A nanobody against actinodefensin-associated protein B

This site on actinodefensin-associated protein B sets leucine-rich strands beside charged side chains and backbone groups able to hydrogen-bond. A binder has to cover the greasy surface without stranding polar groups away from water.

The target sequence is: MTAPARNPSGRFVLGPRVRLTWLPFGGAVLLNEKTLALAECVEEDAAVMGRLLAGERPDPGDPDVRRVVRDLLTSQWLVVTDEAK

The starting nanobody is: EVQLLESGGGEVQPGGSLRLSCAASGFTISRAIMSWYRQAPGKQREWVSIILPDGTTIYAESVKGRFTISRDNAKNTLYLQMSSLRAEDTAVYYCARVTARSLRDPNGDTQYYWGQGTLVTVKP

Predicted starting complex, target first:
Amino acid sequence: MTAPARNPSGRFVLGPRVRLTWLPFGGAVLLNEKTLALAECVEEDAAVMGRLLAGERPDPGDPDVRRVVRDLLTSQWLVVTDEAK
Amino acid sequence: EVQLLESGGGEVQPGGSLRLSCAASGFTISRAIMSWYRQAPGKQREWVSIILPDGTTIYAESVKGRFTISRDNAKNTLYLQMSSLRAEDTAVYYCARVTARSLRDPNGDTQYYWGQGTLVTVKP
Repeated sequence: MTAPARNPSGRFVLGPRVRLTWLPFGGAVLLNEKTLALAECVEEDAAVMGRLLAGERPDPGDPDVRRVVRDLLTSQWLVVTDEAK
Repeated sequence: EVQLLESGGGEVQPGGSLRLSCAASGFTISRAIMSWYRQAPGKQREWVSIILPDGTTIYAESVKGRFTISRDNAKNTLYLQMSSLRAEDTAVYYCARVTARSLRDPNGDTQYYWGQGTLVTVKP
């Protein structure tokens, strides 16, 4: 039996030089100020990202949440850091 | 169809100012990511400034404090106010609409819809 994917243990923060802008009618835009890379998150994915940045633990049983976390971490839009006290 | 038409370029002395305009049609600029790029002779096209739909503005370090991006949503027009101009600012300036790739499409590309450009020459 394969165990579900585990959540990262630290906090999610924006990656280095990453700027996040929430769109007025839902969704978000991520910009890397150094590389000028851009990504747009649809409303559902932006909501997951917002909860992660607010300190909520992702639901490891939700495949859509797992995908969003993986994509954001793989592209370094988010990174995991030690929790600050 | 998306169209962008720049104007306002010209010759200027060092320390001078110009305002570039970019009239947009085929889309609403207040809902788009808009940017200015420039290309000096013999160099690659480089990013100058970006304005996001929420009004957030970001500048390349080389122009920060001297250039201001803005827009007039009623006229569907993007602006670049340039001041304290230097010889190194000589370039063709391009207005662009940027369509960011979706996070859900890792193989997609950010797409740029370019204007024709307007030449700014800062005299030596």

All structures and binding effects here are computational judgments, not measurements. Numbering is sequential along each chain, with no antibody scheme, and residues are the binder's unless marked as the target's.

Initially, CDR3 backbone at Arg101 and Leu103 hydrogen-bonds to the backbone of target Glu40, while Val98 and Ala100 cover target Leu38. CDR2 rests against target Arg19, Thr21 and Leu31. Each variant is compared with its parent sequence, the best design so far.

With leucine in place of Ile58 and glycine in place of Arg101, predicted binding seems level with the parent sequence, which stays. The pose shifts: Leu58 loses target Leu31, Gly101 adds a backbone bond to target Leu38, and Leu103 trades its bond to target Glu40 for one to target Ser75. These changes may cancel.

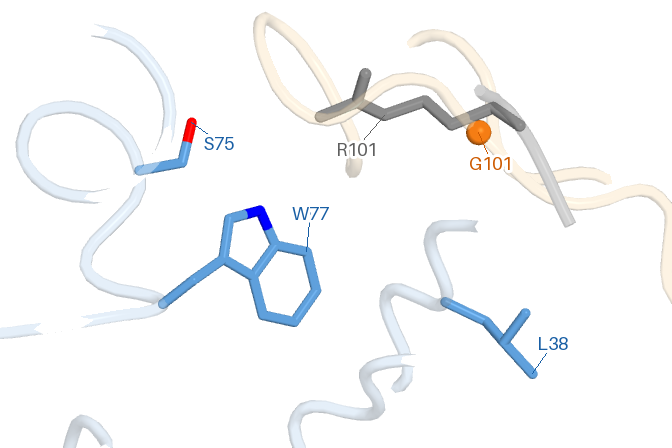
Glycine in place of Arg101, with the old side chain gray, the new residue orange, and target Leu38, Ser75 and Trp77 blue. Here and below, any dashes link polar atoms that lie close in one sampled model; the text counts only contacts that most of the models share.

What asparagine in place of Asp54 and glycine in place of Leu103 do to predicted binding is reduce it sharply. No reliable pose emerges. Asp54 was peripheral, whereas Leu103 nestled against target Cys41, Asp71 and Leu72, so losing that packing is the likelier cause.

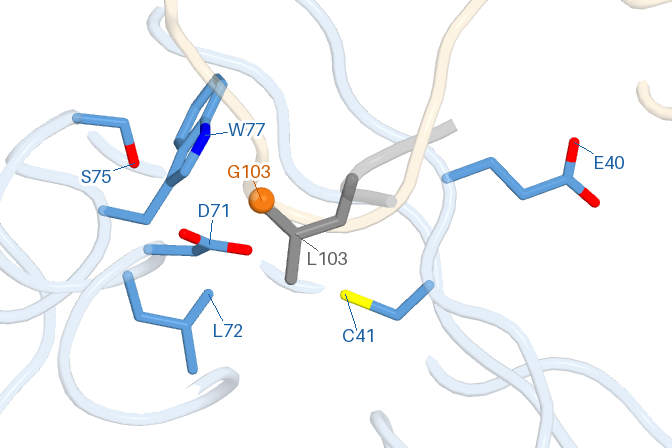
Glycine in place of Leu103, with target Cys41, Asp71 and Leu72.

With valine in place of Ile33 and tryptophan in place of Val98, modelled binding moves steeply downward. Ile33 only grazed the target, but Val98 lay against target Leu38, where an indole may not fit. The pose is too uncertain to tell.

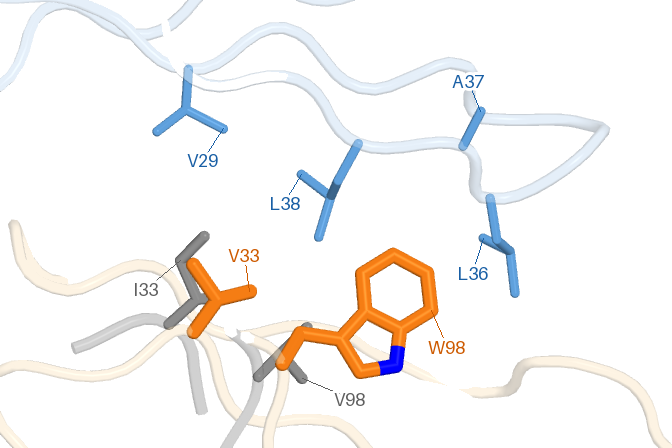
Tryptophan in place of Val98 and valine in place of Ile33, with target Val29 and Leu38.

Isoleucine in place of Leu52 and tyrosine in place of Ala100 are predicted to make the binder stick less tightly. Residue 52 moves from target Thr21 to target Leu23, and Tyr100 hydrogen-bonds to target Glu40. However, Trp47 leaves target Leu36 and Arg104 leaves target Val42, suggesting a costly readjustment.

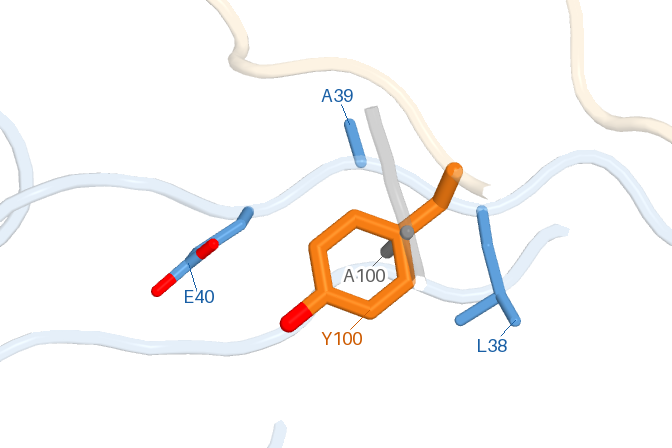
Tyrosine in place of Ala100, with target Leu38, Ala39 and Glu40.

Were the binder to take phenylalanine in place of Ala100 and valine in place of Arg104, the expected result would be a large loss of binding. Docking becomes uncertain. The ring may crowd target Leu38 and Ala39, and valine cannot reproduce arginine's salt bridge to target Asp45.

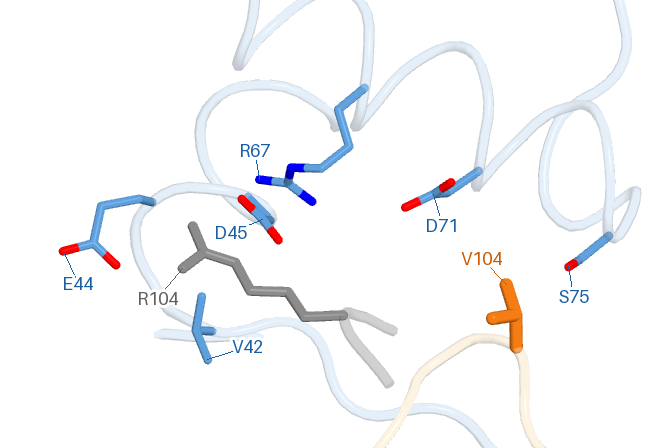
Valine in place of Arg104, overlaid on the parent pose, with target Val42, Asp45 and Arg67.

Carrying isoleucine in place of Arg101 and asparagine in place of Leu103, the binder is predicted to bind far worse. It finds no convincing placement. Both original residues bonded to target Glu40 through backbone, but leucine also packed against target Leu72, probably a poor neighbour for a polar amide.

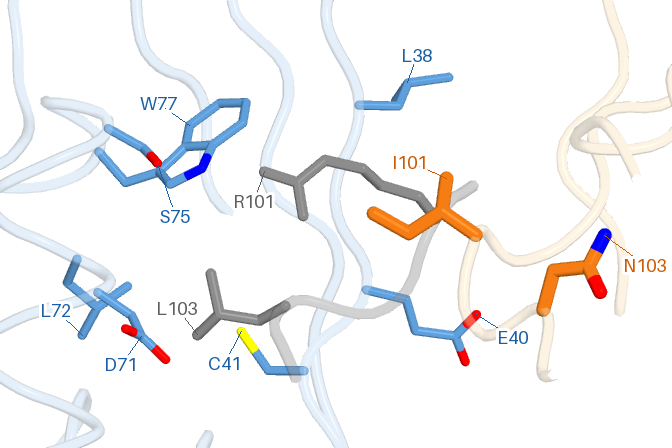
Asparagine in place of Leu103 and isoleucine in place of Arg101, overlaid on the parent pose, with target Glu40 and Leu72.

With tyrosine in place of Ala100 alone, computed binding seems far weaker than for the parent sequence. This mutation suffices to unsettle the pose. Alanine's methyl sat against target Leu38 and Ala39, and I suspect a ring holds the neighbouring backbones apart.

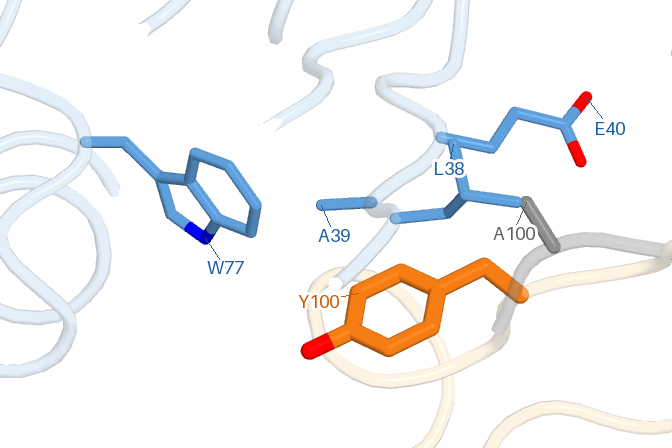
Tyrosine in place of Ala100, with target Leu38, Ala39, Glu40 and Trp77.

The predicted effect of valine in place of both Thr56 and Ala100 is to reduce binding greatly. There is no trustworthy pose, but Thr56 merely brushed target Thr21, suggesting that even a small branched side chain is too much at 100.

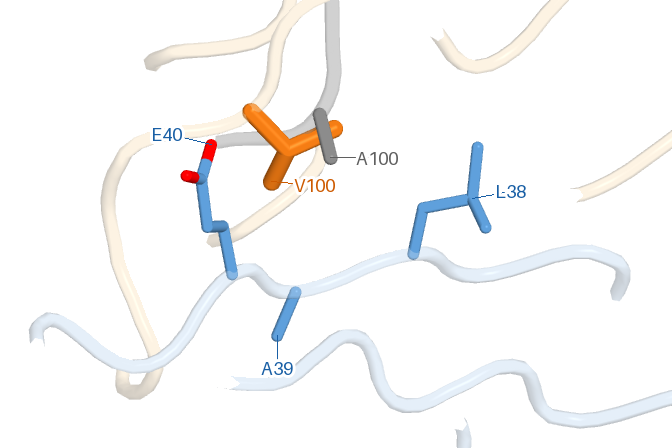
Valine in place of Ala100, with target Leu38, Ala39 and Glu40.

With tyrosine in place of Ala100 and methionine in place of Thr110, modelled binding falls a long way. Thr110 had little contact with target Leu38, and a longer side chain there apparently cannot offset the tyrosine, since the complex remains ill defined.

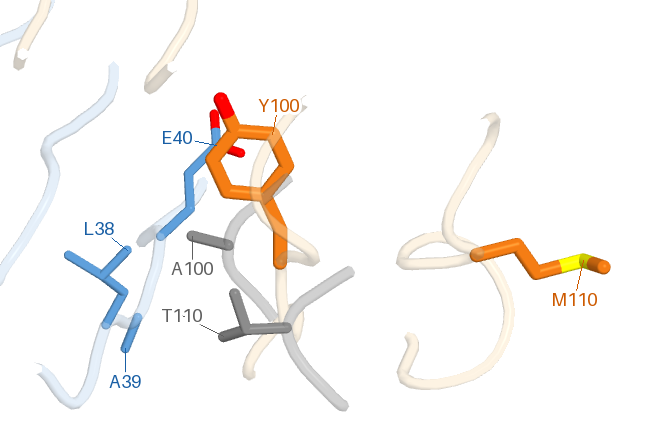
Tyrosine in place of Ala100 and methionine in place of Thr110, with target Leu38, Ala39 and Glu40.

Valine in place of both Ile58 and Leu103 is predicted to leave the binder sticking much as before, so the parent sequence stays. Val58 adds target Glu33. Val103 loses target Asp71 but keeps its backbone bond and its packing against target Cys41 and Leu72, so a smaller hydrophobe appears sufficient.

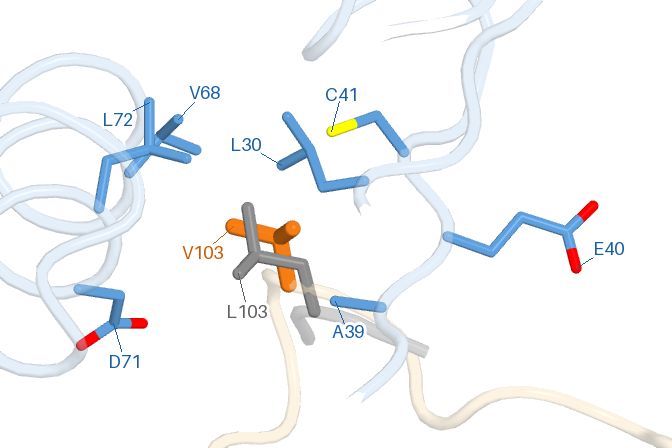
Valine in place of Leu103, with target Glu40, Cys41 and Leu72.

Were the binder to take serine in place of Thr56 and histidine in place of Ser102, predicted binding would hardly change. Ser56 remains marginal, His102 picks up target Val42, and Val98 slips off target Leu38. Neither mutation is kept.

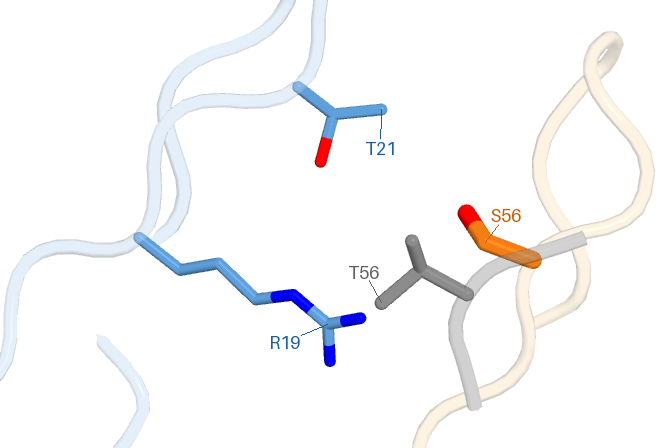
Serine in place of Thr56, with target Arg19 and Thr21.

Carrying histidine in place of Thr56 and isoleucine in place of Arg104, the binder is expected to bind worse. Its placement is unresolved. Thr56 made little contact, so I suspect the missing salt bridge to target Asp45.

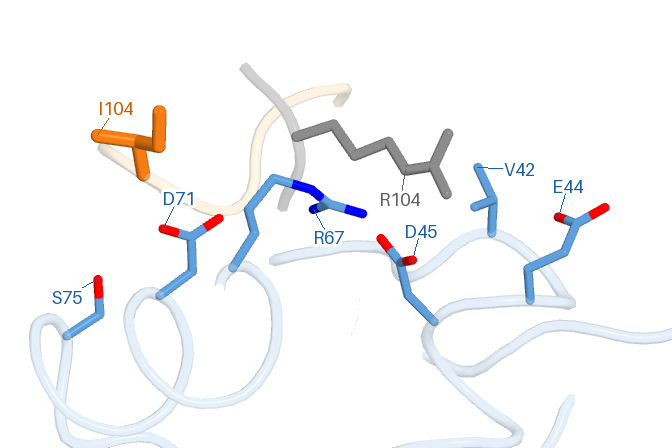
Isoleucine in place of Arg104, overlaid on the parent pose, with target Val42, Asp45 and Arg67.

With asparagine in place of Thr56 and arginine in place of Ala100, computed binding seems weaker. Arginine could in principle pair with target Glu40, but no dependable pose supports that, and its bulk may again be the obstacle.

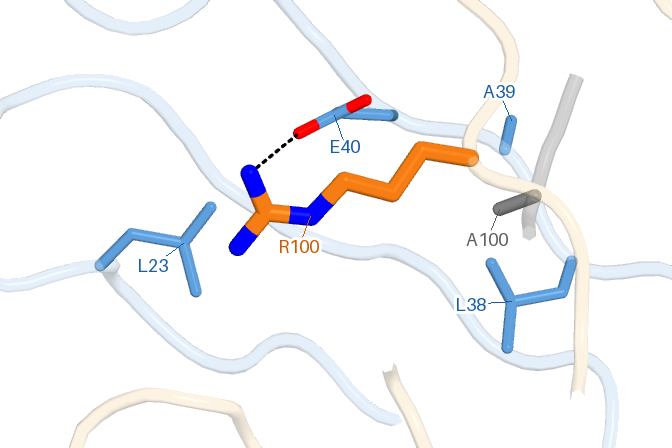
Arginine in place of Ala100, with target Leu38, Ala39 and Glu40.

What tryptophan in place of Val98 and tyrosine in place of Arg104 do to predicted binding is cut it severely. Crowding at target Leu38 and the loss of the charge facing target Asp45 could both contribute, though the geometry is uncertain.

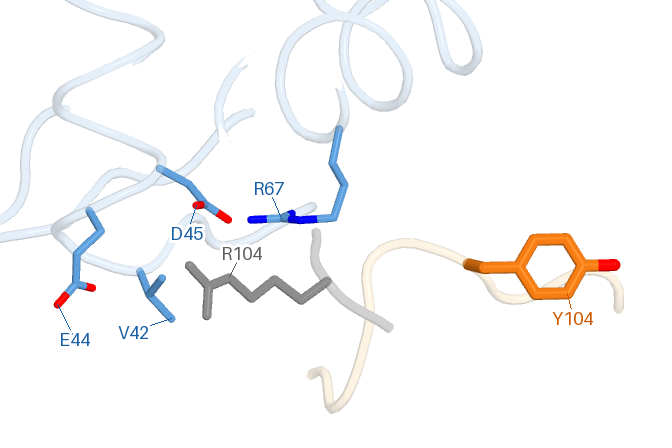
Tyrosine in place of Arg104, overlaid on the parent pose, with target Val42, Asp45 and Arg67.

With isoleucine in place of Arg101 alone, modelled binding moves upward, and this variant becomes the parent sequence. Ile101 keeps the backbone bond to target Glu40, adds one to target Leu38 and contacts target Ala39, while Tyr112 settles against target Leu36. Beta branching may favor the extended backbone this pairing needs. The result also implicates Asn103 in the earlier double mutation.

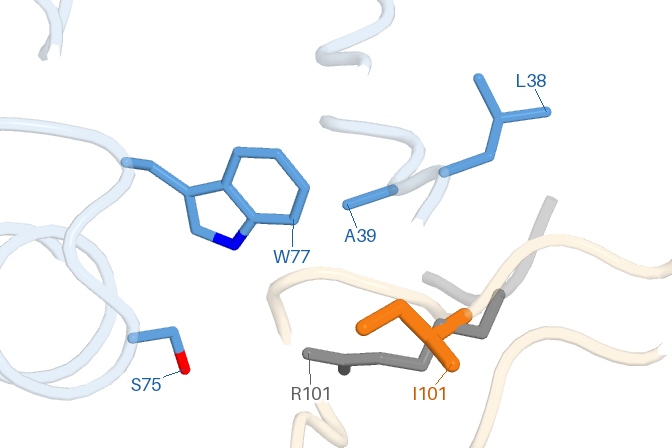
Isoleucine in place of Arg101, with target Leu38, Ala39, Ser75 and Trp77.

Histidine in place of Tyr112 is predicted to make the binder stick far less tightly. Tyrosine covered target Leu36 and bonded to its backbone, whereas histidine scarcely reaches it. Thr110 also loses its hydrogen bond to the backbone of target Leu38. The smaller, more polar ring probably fails to hold this edge down.

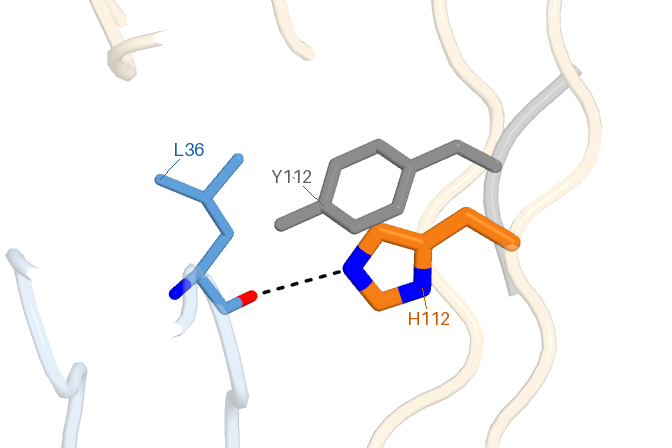
Histidine in place of Tyr112, with target Leu36.

Given arginine in place of Pro53 and methionine in place of Ile58, the expected result is improved binding, and both join the parent sequence. Proline had no steady contact, whereas Arg53 forms a salt bridge with target Glu40. Flexible Met58 spans target Arg19, Thr21 and Leu31, where isoleucine in the parent sequence met only the threonine. Either or both could be responsible.

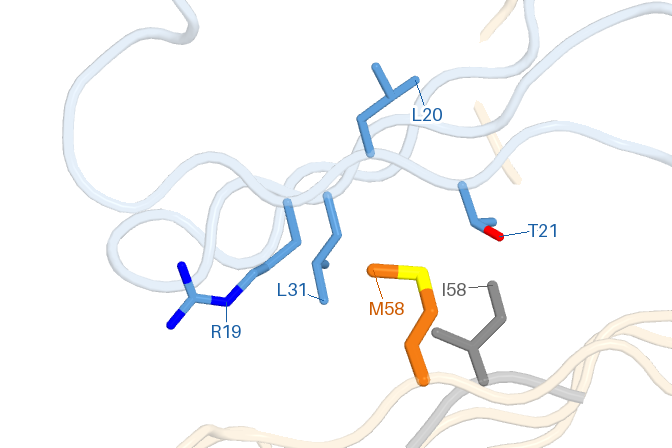
Methionine in place of Ile58, with target Arg19, Thr21 and Leu31.

Carrying isoleucine in place of Thr99 and phenylalanine in place of Tyr112, the binder is predicted to bind better, and both mutations are kept. Phe112 still covers target Leu36 without the hydrogen bond, suggesting that the ring matters more than the hydroxyl. Residue 99 has no persistent target contact in either form, so the contacts leave the gain unexplained.

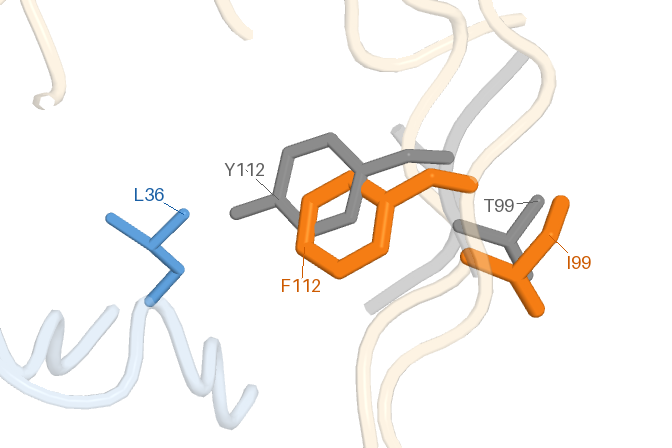
Phenylalanine in place of Tyr112 and isoleucine in place of Thr99, with target Leu36.

The best design overall carries Arg53, Met58, Ile99, Ile101 and Phe112. It is predicted to bind far better than the start, through a confidently modelled interface.

Its sequence is: EVQLLESGGGEVQPGGSLRLSCAASGFTISRAIMSWYRQAPGKQREWVSIILRDGTTMYAESVKGRFTISRDNAKNTLYLQMSSLRAEDTAVYYCARVIAISLRDPNGDTQFYWGQGTLVTVKP

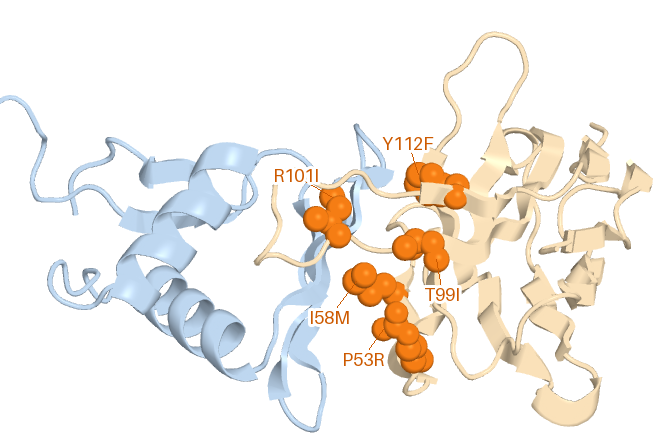
The final complex, with the target pale blue, the binder pale orange, and side chains that differ from the start as orange spheres.

The predictions favor a CDR3 that pairs its backbone with target Leu38 and Glu40, using a small alanine at 100, isoleucine at 101, and leucine or valine at 103. They favor Arg104 facing target Asp45, compact Val98 on target Leu38, and a six-membered aromatic ring at 112 over target Leu36. In CDR2 they favor Arg53 opposite target Glu40 together with Met58 across target Thr21 and Leu31, a pair never tested separately. They argue against bulk at 100 and histidine at 112 and, less certainly because the mutations came in pairs, against tryptophan at 98, glycine or asparagine at 103, and removing the charge at 104.